Side-chain substitutions in a minibinder against SarZ

The target was the HTH-type transcriptional regulator SarZ from Clostridia.

Target sequence: MTDSLKLHNQTGFPVYLCAKQLYNKLNELLMPYDLTYTQMIVMMYLWEVGESNVKEASEALLLDPSTLTPILKRLESKGYITRQRDEEDERSLTIKPTENGMLLKKEVSGIPAEANKIFGLTQEESKALRSLIYKALDNMERDRKNGGN

Starting binder sequence: GRAARRAELNARLAELRQQIEPLRQEQEVVIGRFYDAKNAGDKAGAQKYADESKAIRQQIAPLFFQMDEIRRQLRQ

Predicted structure:
Amino acid sequence: MTDSLKLHNQTGFPVYLCAKQLYNKLNELLMPYDLTYTQMIVMMYLWEVGESNVKEASEALLLDPSTLTPILKRLESKGYITRQRDEEDERSLTIKPTENGMLLKKEVSGIPAEANKIFGLTQEESKALRSLIYKALDNMERDRKNGGN
Amino acid sequence: GRAARRAELNARLAELRQQIEPLRQEQEVVIGRFYDAKNAGDKAGAQKYADESKAIRQQIAPLFFQMDEIRRQLRQ
């Protein structure tokens, strides 16, 4: 019992530390682009899907609309995205990258790989880690859809 | 007419791209200096170049905004 509460026996603690250190490294690398990591994640989603709305982005990124909307406003003010009223639903906003936002994709394409070097893992070890993380994420999503029980 | 208006708008787009090009080239240089300073452990230099890059992006952004407005007019 006592040994199960030691920090080094916890799986959650090292996952938290890895995420925190990667977050800090990515924010450092993104400074000259005037981007935070969270803003980068939103851009990566939009580059992948091309066009979205707040509801779809919120669901895909697991961010509340109240958290996501200020991020979108910042990206729009920087000229990286547009937010336009949907022609069929004026209350819905269509979100997509601008030309400047698409140029940004090319400029930052190497940054995630550079940041991942902080882990000091081989290619095989990195692949195994990613596989286990996505397995865990998939299991959590499956439990959420089934009501967690 | 409509054709003359469209030609005028497209000429304005080309002018804006010409204004953007040297700013993007300057930004590429400043970003390189940021990473050089970072790799050398020069925290003050890295911050300076990050600030310079931000200032250049602040100049570029309104030019792209103008281009987006012109593109909306071309769709009409």

All structures and binding outcomes described here are computational predictions, and none comes from an experiment.

The first variant combined I31L and K38Y in the binder's first helix, and was predicted to stabilize the complex. L31 lay against the target's P32 and Y33, as the isoleucine had. Y38 gave up the lysine's salt bridge to target E28, but hydrogen-bonded to target K25 and E28 and rested against E28 and L29. Nearby, binder Q27 gained a hydrogen bond to target E107, while binder Y35 traded its contacts with L29 and P32 for a hydrogen bond to Y33. Tyrosine's combination of ring and hydroxyl may suit this partly polar patch, though neither substitution was tested alone. The pair became the working design.

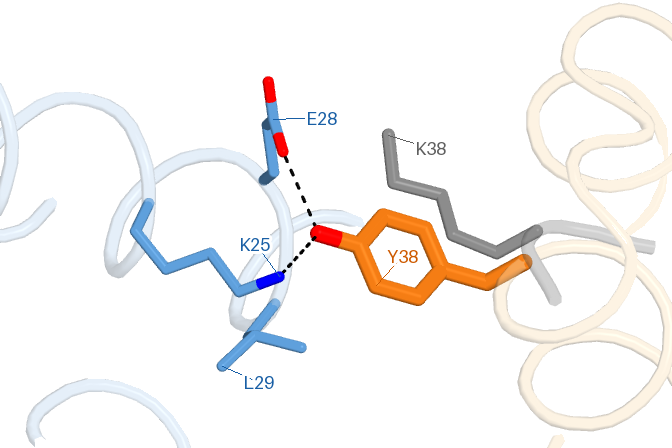
The binder's K38Y substitution beside target K25, E28 and L29, with the old side chain in gray, the new one in orange and target residues in blue. The close-ups each come from a single predicted structure, whose polar contacts are dashed; some don't hold up in repeat predictions, and the text doesn't count them.

F65Y, in the second helix, left the predicted stability about the same. The phenylalanine had touched target G79, whereas the tyrosine found no lasting partner. Binder Y35 returned to the target's L29 backbone and P32, and the hydrogen bonds from Q27 to E107 and from Y35 to Y33 disappeared. The contact with G79 appeared to matter little, and F65 was kept.

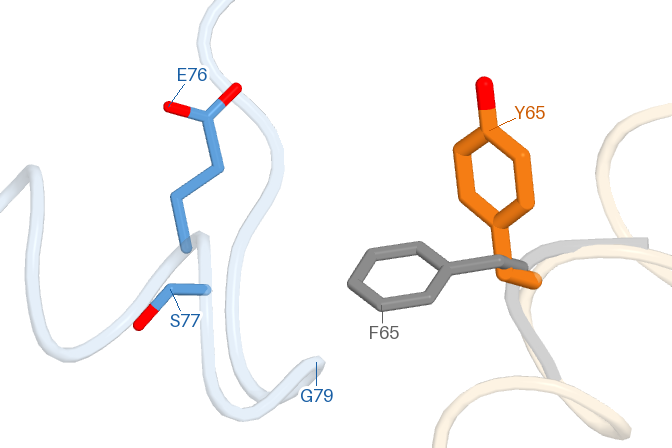
F65Y on the binder, shown with target E76, S77 and G79.

Together, R17E and R71L were predicted to destabilize the complex. Binder R17, in the first helix, had only grazed target E99, and E17 made no persistent contact. In the second helix, L71 still lay against E99 but could not form the arginine's salt bridge. Binder Q27 also lost its bond to E107. Removing two positive charges and adding a negative one near a target glutamate probably made the electrostatics less favorable, but the cost could not be assigned to either position. Both arginines stayed.

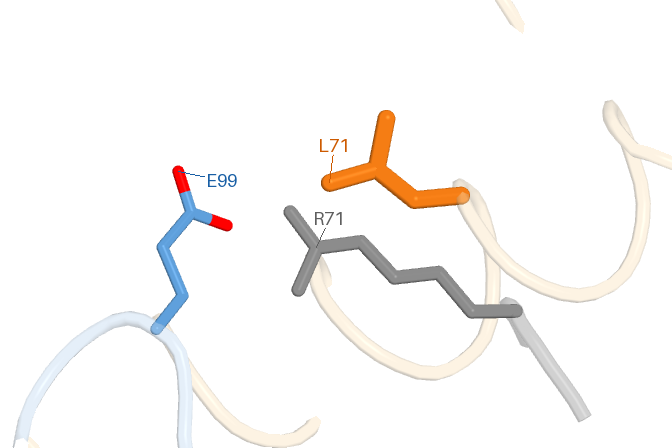
R71L on the binder, next to target E99.

With R71K, the complex was predicted to be about as stable as with the working design. Lysine preserved the salt bridge to target E99, suggesting that either basic side chain could serve here. The bond between binder Q27 and target E107 was lost again, with no evident penalty. The working design did not change.

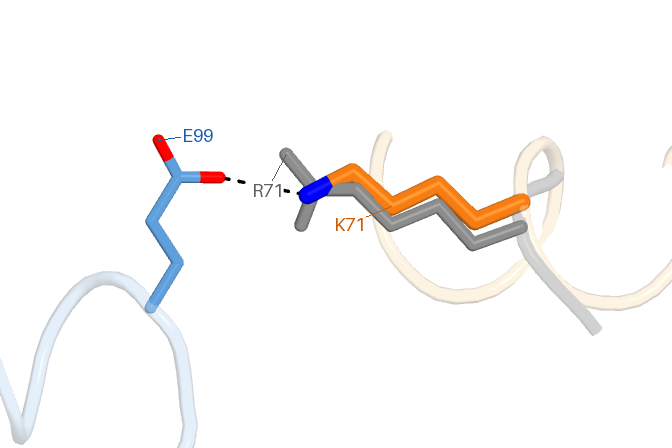
R71K on the binder, with target E99 alongside.

S53I was predicted to destabilize the complex severely. In the binder's second helix, S53 had both nestled against target P32 and hydrogen-bonded to its backbone. Isoleucine kept the nonpolar contact but had no hydroxyl to make the bond, and the Q27 bond to E107 went too. A larger, branched side chain probably fitted poorly where serine approached the target's main chain so closely. Serine was retained.

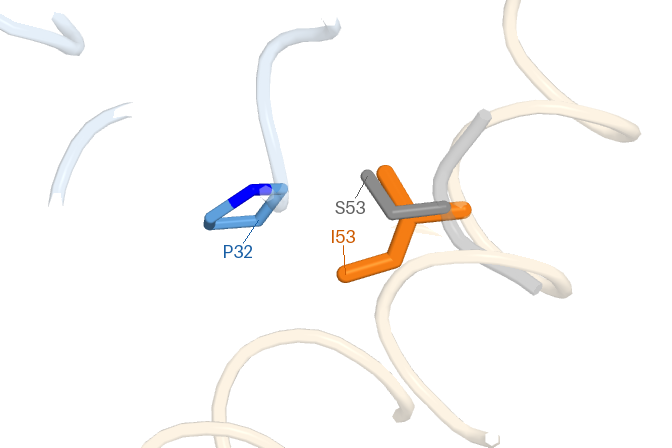
S53I on the binder, facing target P32.

The next variant, R24A, was predicted to destabilize the complex. From the first helix, the arginine had lain along target L103 and formed a salt bridge with target E107. Alanine was too short to reach either, and binder Q27 also let go of E107. Because charge and packing were removed together, this variant alone could not show which mattered more. It was not carried forward.

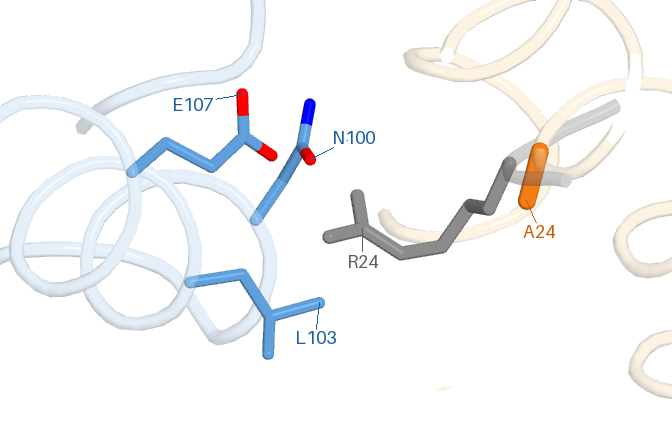
R24A on the binder, shown with target N100, L103 and E107.

R24W, at the same position, was predicted to destabilize the complex as well. Tryptophan maintained contact with target L103, and the Q27 hydrogen bond survived, but the salt bridge to E107 was gone. Nonpolar bulk apparently could not make up for a positive charge beside this glutamate. R24 remained in the working design.

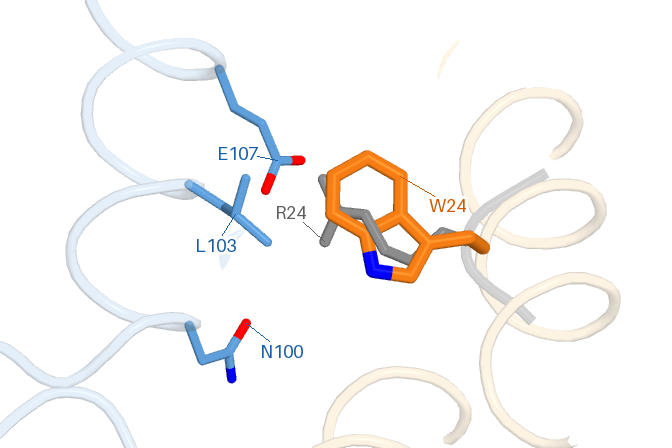
R24W on the binder, near target N100, L103 and E107.

Shortening a first-helix side chain with L31V was predicted to stabilize the complex. Valine touched target P32 but no longer reached Y33. Binder Y35 regained its hydrogen bond to the target's L29 backbone and its packing against L29 and P32, while the bonds from Y35 to Y33 and from Q27 to E107 were lost. The smaller residue may have let the helix settle more comfortably around P32. A similar shift of Y35 had brought no benefit with F65Y, however, so that rearrangement was an incomplete explanation. V31 joined Y38 in the working design.

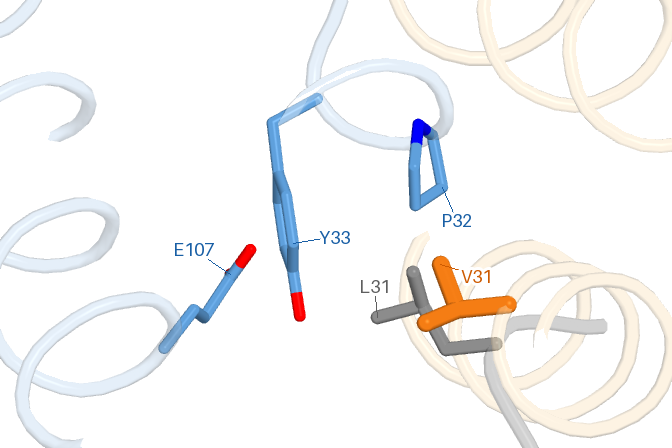
L31V on the binder, shown with target P32, Y33 and E107.

For F34V, the prediction was a strong destabilization of the complex. The binder's F34, in the first helix, had covered target M31 and P32, and valine reached only the proline. The disturbance spread to other binder residues: Y38 moved onto M31 and lost its hydrogen bond to K25 and its packing on L29, and S53 no longer packed against P32. The broad ring seemed both to bury nonpolar target surface and to hold its neighbors in position. F34 was kept.

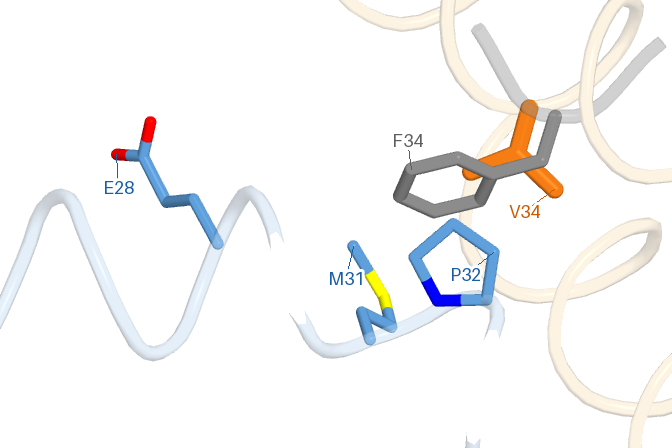
F34V on the binder, beside target E28, M31 and P32.

S53V and D68E, both in the second helix, were jointly predicted to destabilize the complex. V53 still touched target P32 but lacked the serine's bond to its backbone. The longer E68 turned a glancing contact with target T98 into packing and added a hydrogen bond to the backbone of target E99. Given the S53I result, valine was the likelier cause of the decline, although the effect of D68E alone remained unknown. Neither substitution was adopted.

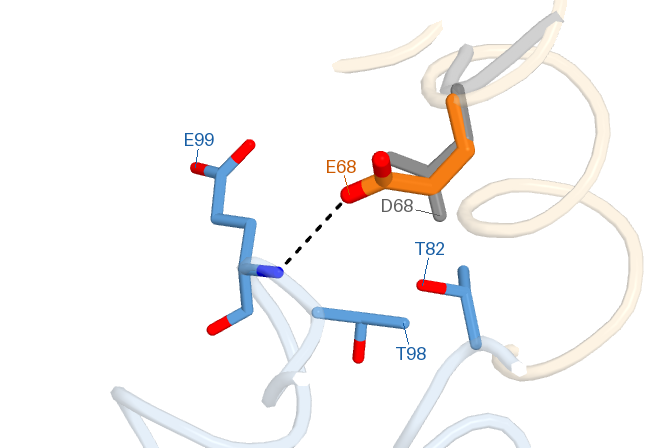
D68E on the binder, shown with target T82, T98 and E99.

Y35A made no appreciable difference to the predicted stability. This first-helix tyrosine had hydrogen-bonded to the backbone of target L29 and leaned on L29 and P32, and alanine did none of this. Binder V31 also lost touch with P32, while binder Y38 gained packing against target K25. That gain may have offered some compensation, but Y35 evidently contributed less than its contacts suggested. The working design kept the tyrosine.

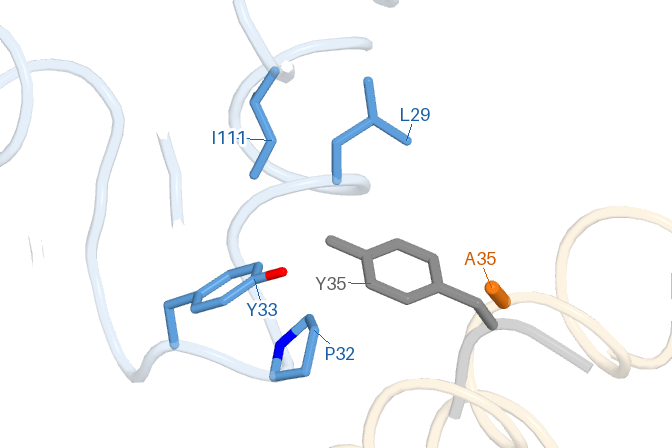
Y35A on the binder, near target L29, P32, Y33 and I111.

A destabilized complex was predicted for F64N. From the second helix, the phenylalanine had spread across target E99, N100 and L103. Asparagine contacted only N100, to which it made a hydrogen bond. Binder R24 also bonded to N100 and came away from L103. The new polar contacts apparently did not repay the loss of nonpolar cover over the leucine and its neighbors, and F64 stayed.

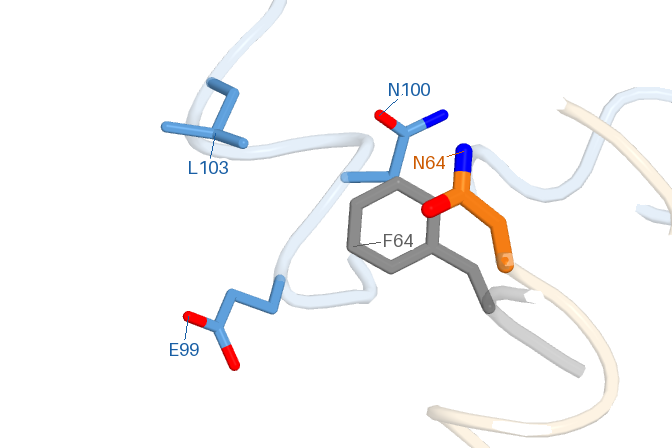
F64N on the binder, facing target E99, N100 and L103.

The pairing of A61M with F64Y was predicted to destabilize the complex. Binder A61, in the second helix, had scarcely reached target K78, whereas methionine pressed against K78 and G79. Y64 covered the same target residues as the phenylalanine, E99, N100 and L103. The contacts did not explain the decline. Crowding by the methionine or an unsatisfied tyrosine hydroxyl could have been responsible, and neither substitution was carried forward.

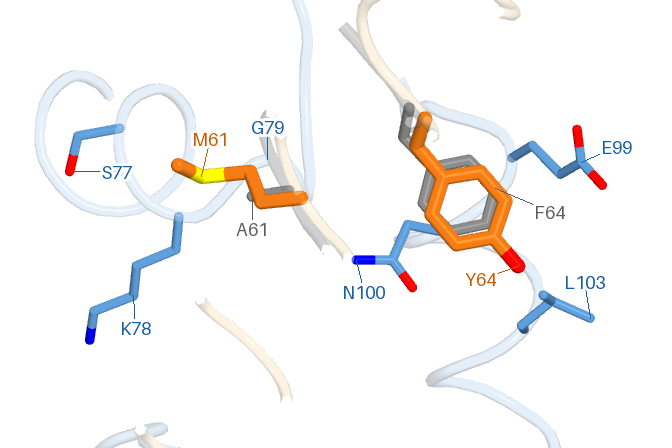
F64Y and A61M on the binder, shown with target S77, K78, G79, E99, N100 and L103.

R71K was tried again, now in the design containing V31, and was predicted neither to stabilize nor to destabilize the complex noticeably. The lysine formed the same salt bridge to target E99 as the arginine, with no other contact changing. This supported the view that the two were interchangeable here, and R71 was left in place.

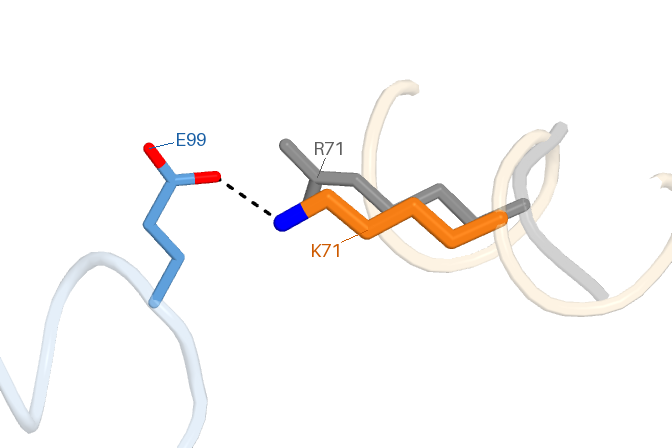
R71K on the binder, adjacent to target E99.

P62D was predicted to stabilize the complex. Neither the proline nor the aspartate made a sustained contact with the target, so the interface offered no direct explanation. Position 62 lay within the binder's second helix, and proline lacks the backbone amide hydrogen needed for regular helical bonding. Replacing it may have steadied the helix carrying R57 and F64, although an effect of the added charge could not be excluded. D62 entered the working design.

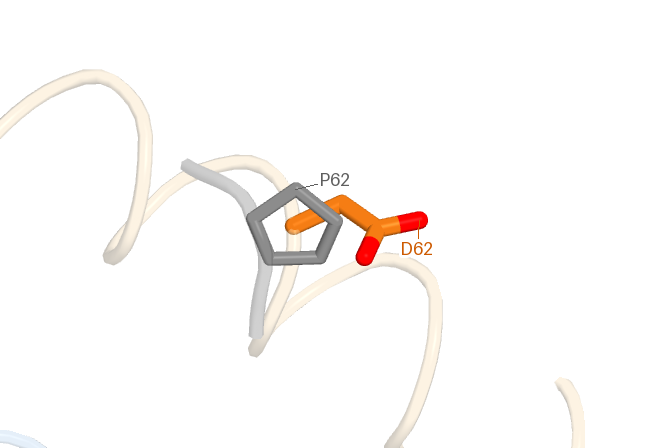
P62D on the binder, with no target residue near enough to be drawn.

Predicted stability was essentially unchanged by R24K. Lysine held the salt bridge to target E107 while giving up the arginine's packing on L103. Tryptophan had done the reverse and fared worse than arginine, so the charge appeared to be the more important contribution at this position. The working design retained R24.

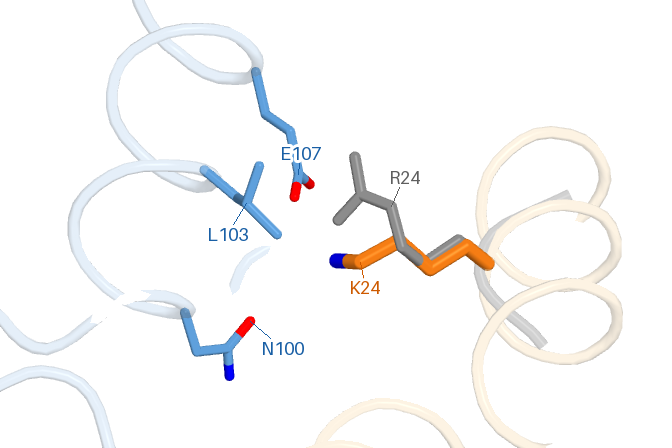
R24K on the binder, beside target N100, L103 and E107.

The variant carrying S53L and F64E was predicted to destabilize the complex greatly. L53 touched target P32 without bonding to its backbone. E64 only brushed target N100, leaving the rest of the phenylalanine's patch uncovered and placing a negative charge near target E99. Binder R17 lost a salt bridge to E99, and binder R24 lost both L103 and E107. Each position had already proved sensitive on its own, so both substitutions plausibly contributed. The pair was set aside.

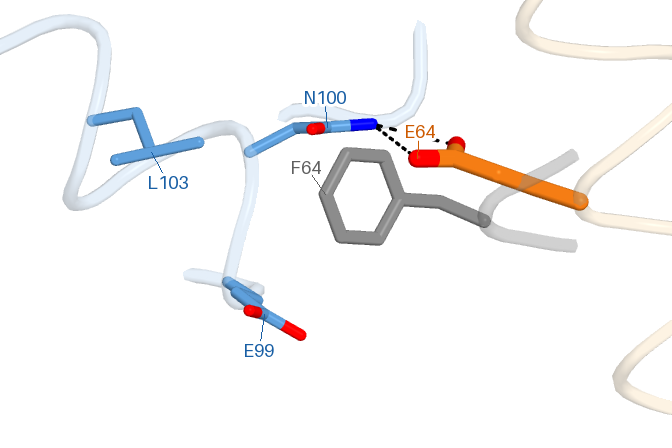
F64E on the binder, shown with target E99, N100 and L103.

A large destabilization of the complex was predicted for S53W with K54R. Tryptophan kept a hydrogen bond to the backbone of target P32 and extended its packing to Y33 and D34, while R54 barely reached target D34, against which the lysine had rested. Binder R57 lost its bond to the P32 backbone and its contact with Y33, and binder F65 left G79. The bulky indole probably displaced these neighbors, though K54R was not tested separately. A backbone bond at position 53 thus seemed insufficient without a small side chain, and the working design stood.

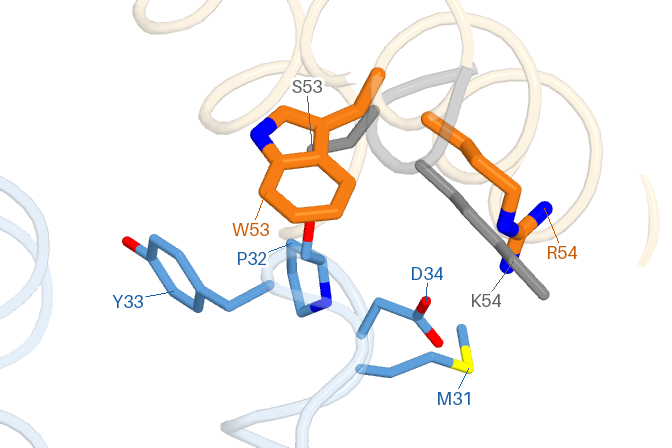
S53W and K54R on the binder, near target M31, P32, Y33 and D34.

Y35F combined with K54I was predicted to leave the complex about as stable as before. Without the hydroxyl, F35 lost the hydrogen bond to the target's L29 backbone, along with packing on that residue, but stayed against P32 and Y33. I54 lay against target D34 as the lysine had, and binder V31 gained contact with Y33. The result agreed with the tolerance seen for Y35A and suggested that position 54 did not need a charge. Neither substitution was kept.

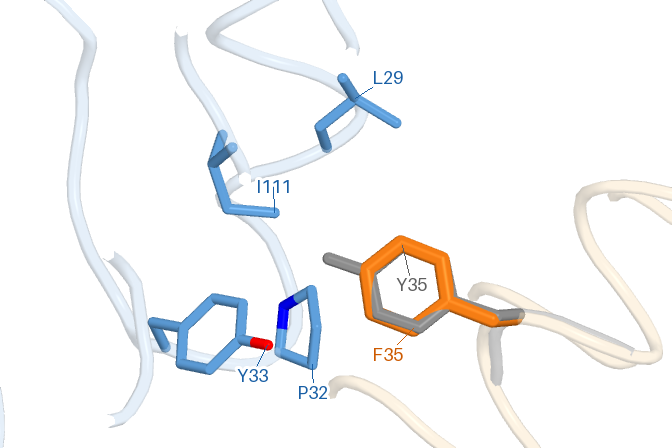
Y35F on the binder, shown with target L29, P32, Y33 and I111.

The best design overall was the one obtained with P62D, which differed from the start by I31V, K38Y and P62D. It was predicted to form a far more stable complex than the starting binder, and its interface was modelled with confidence.

Final binder sequence: GRAARRAELNARLAELRQQIEPLRQEQEVVVGRFYDAYNAGDKAGAQKYADESKAIRQQIADLFFQMDEIRRQLRQ

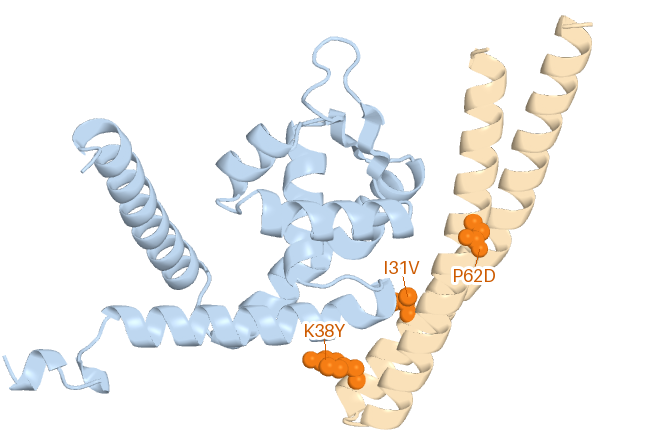
The whole final complex, with the target in pale blue, the binder in pale orange and the side chains that differ from the start as orange spheres.

On this target, the predictions favored a close fit around M31 and P32. That meant a broad nonpolar ring at binder position 34 and a small serine at 53, bonded to the P32 backbone alongside binder R57, which was never varied. Valine was preferred to leucine at binder position 31. Tyrosine at 38, facing target K25, E28 and L29, was part of a favorable pair of substitutions. Farther along the interface, the predictions favored phenylalanine at binder position 64 over target E99, N100 and L103, and arginine or lysine at 24 opposite target E107. Either basic residue also served at 71 opposite target E99. Away from the contact surface, aspartate was preferred to the helical proline at 62.

Binder positions 35 and 65 tolerated the changes tried, as did 54 when isoleucine was paired with Y35F. The predictions argued against enlarging S53, shrinking F34, replacing F64 with a small polar residue, and stripping positive charge from the side chains facing the target's glutamates. Added contacts were a poor guide on their own, particularly when a larger side chain gained them at its neighbors' expense.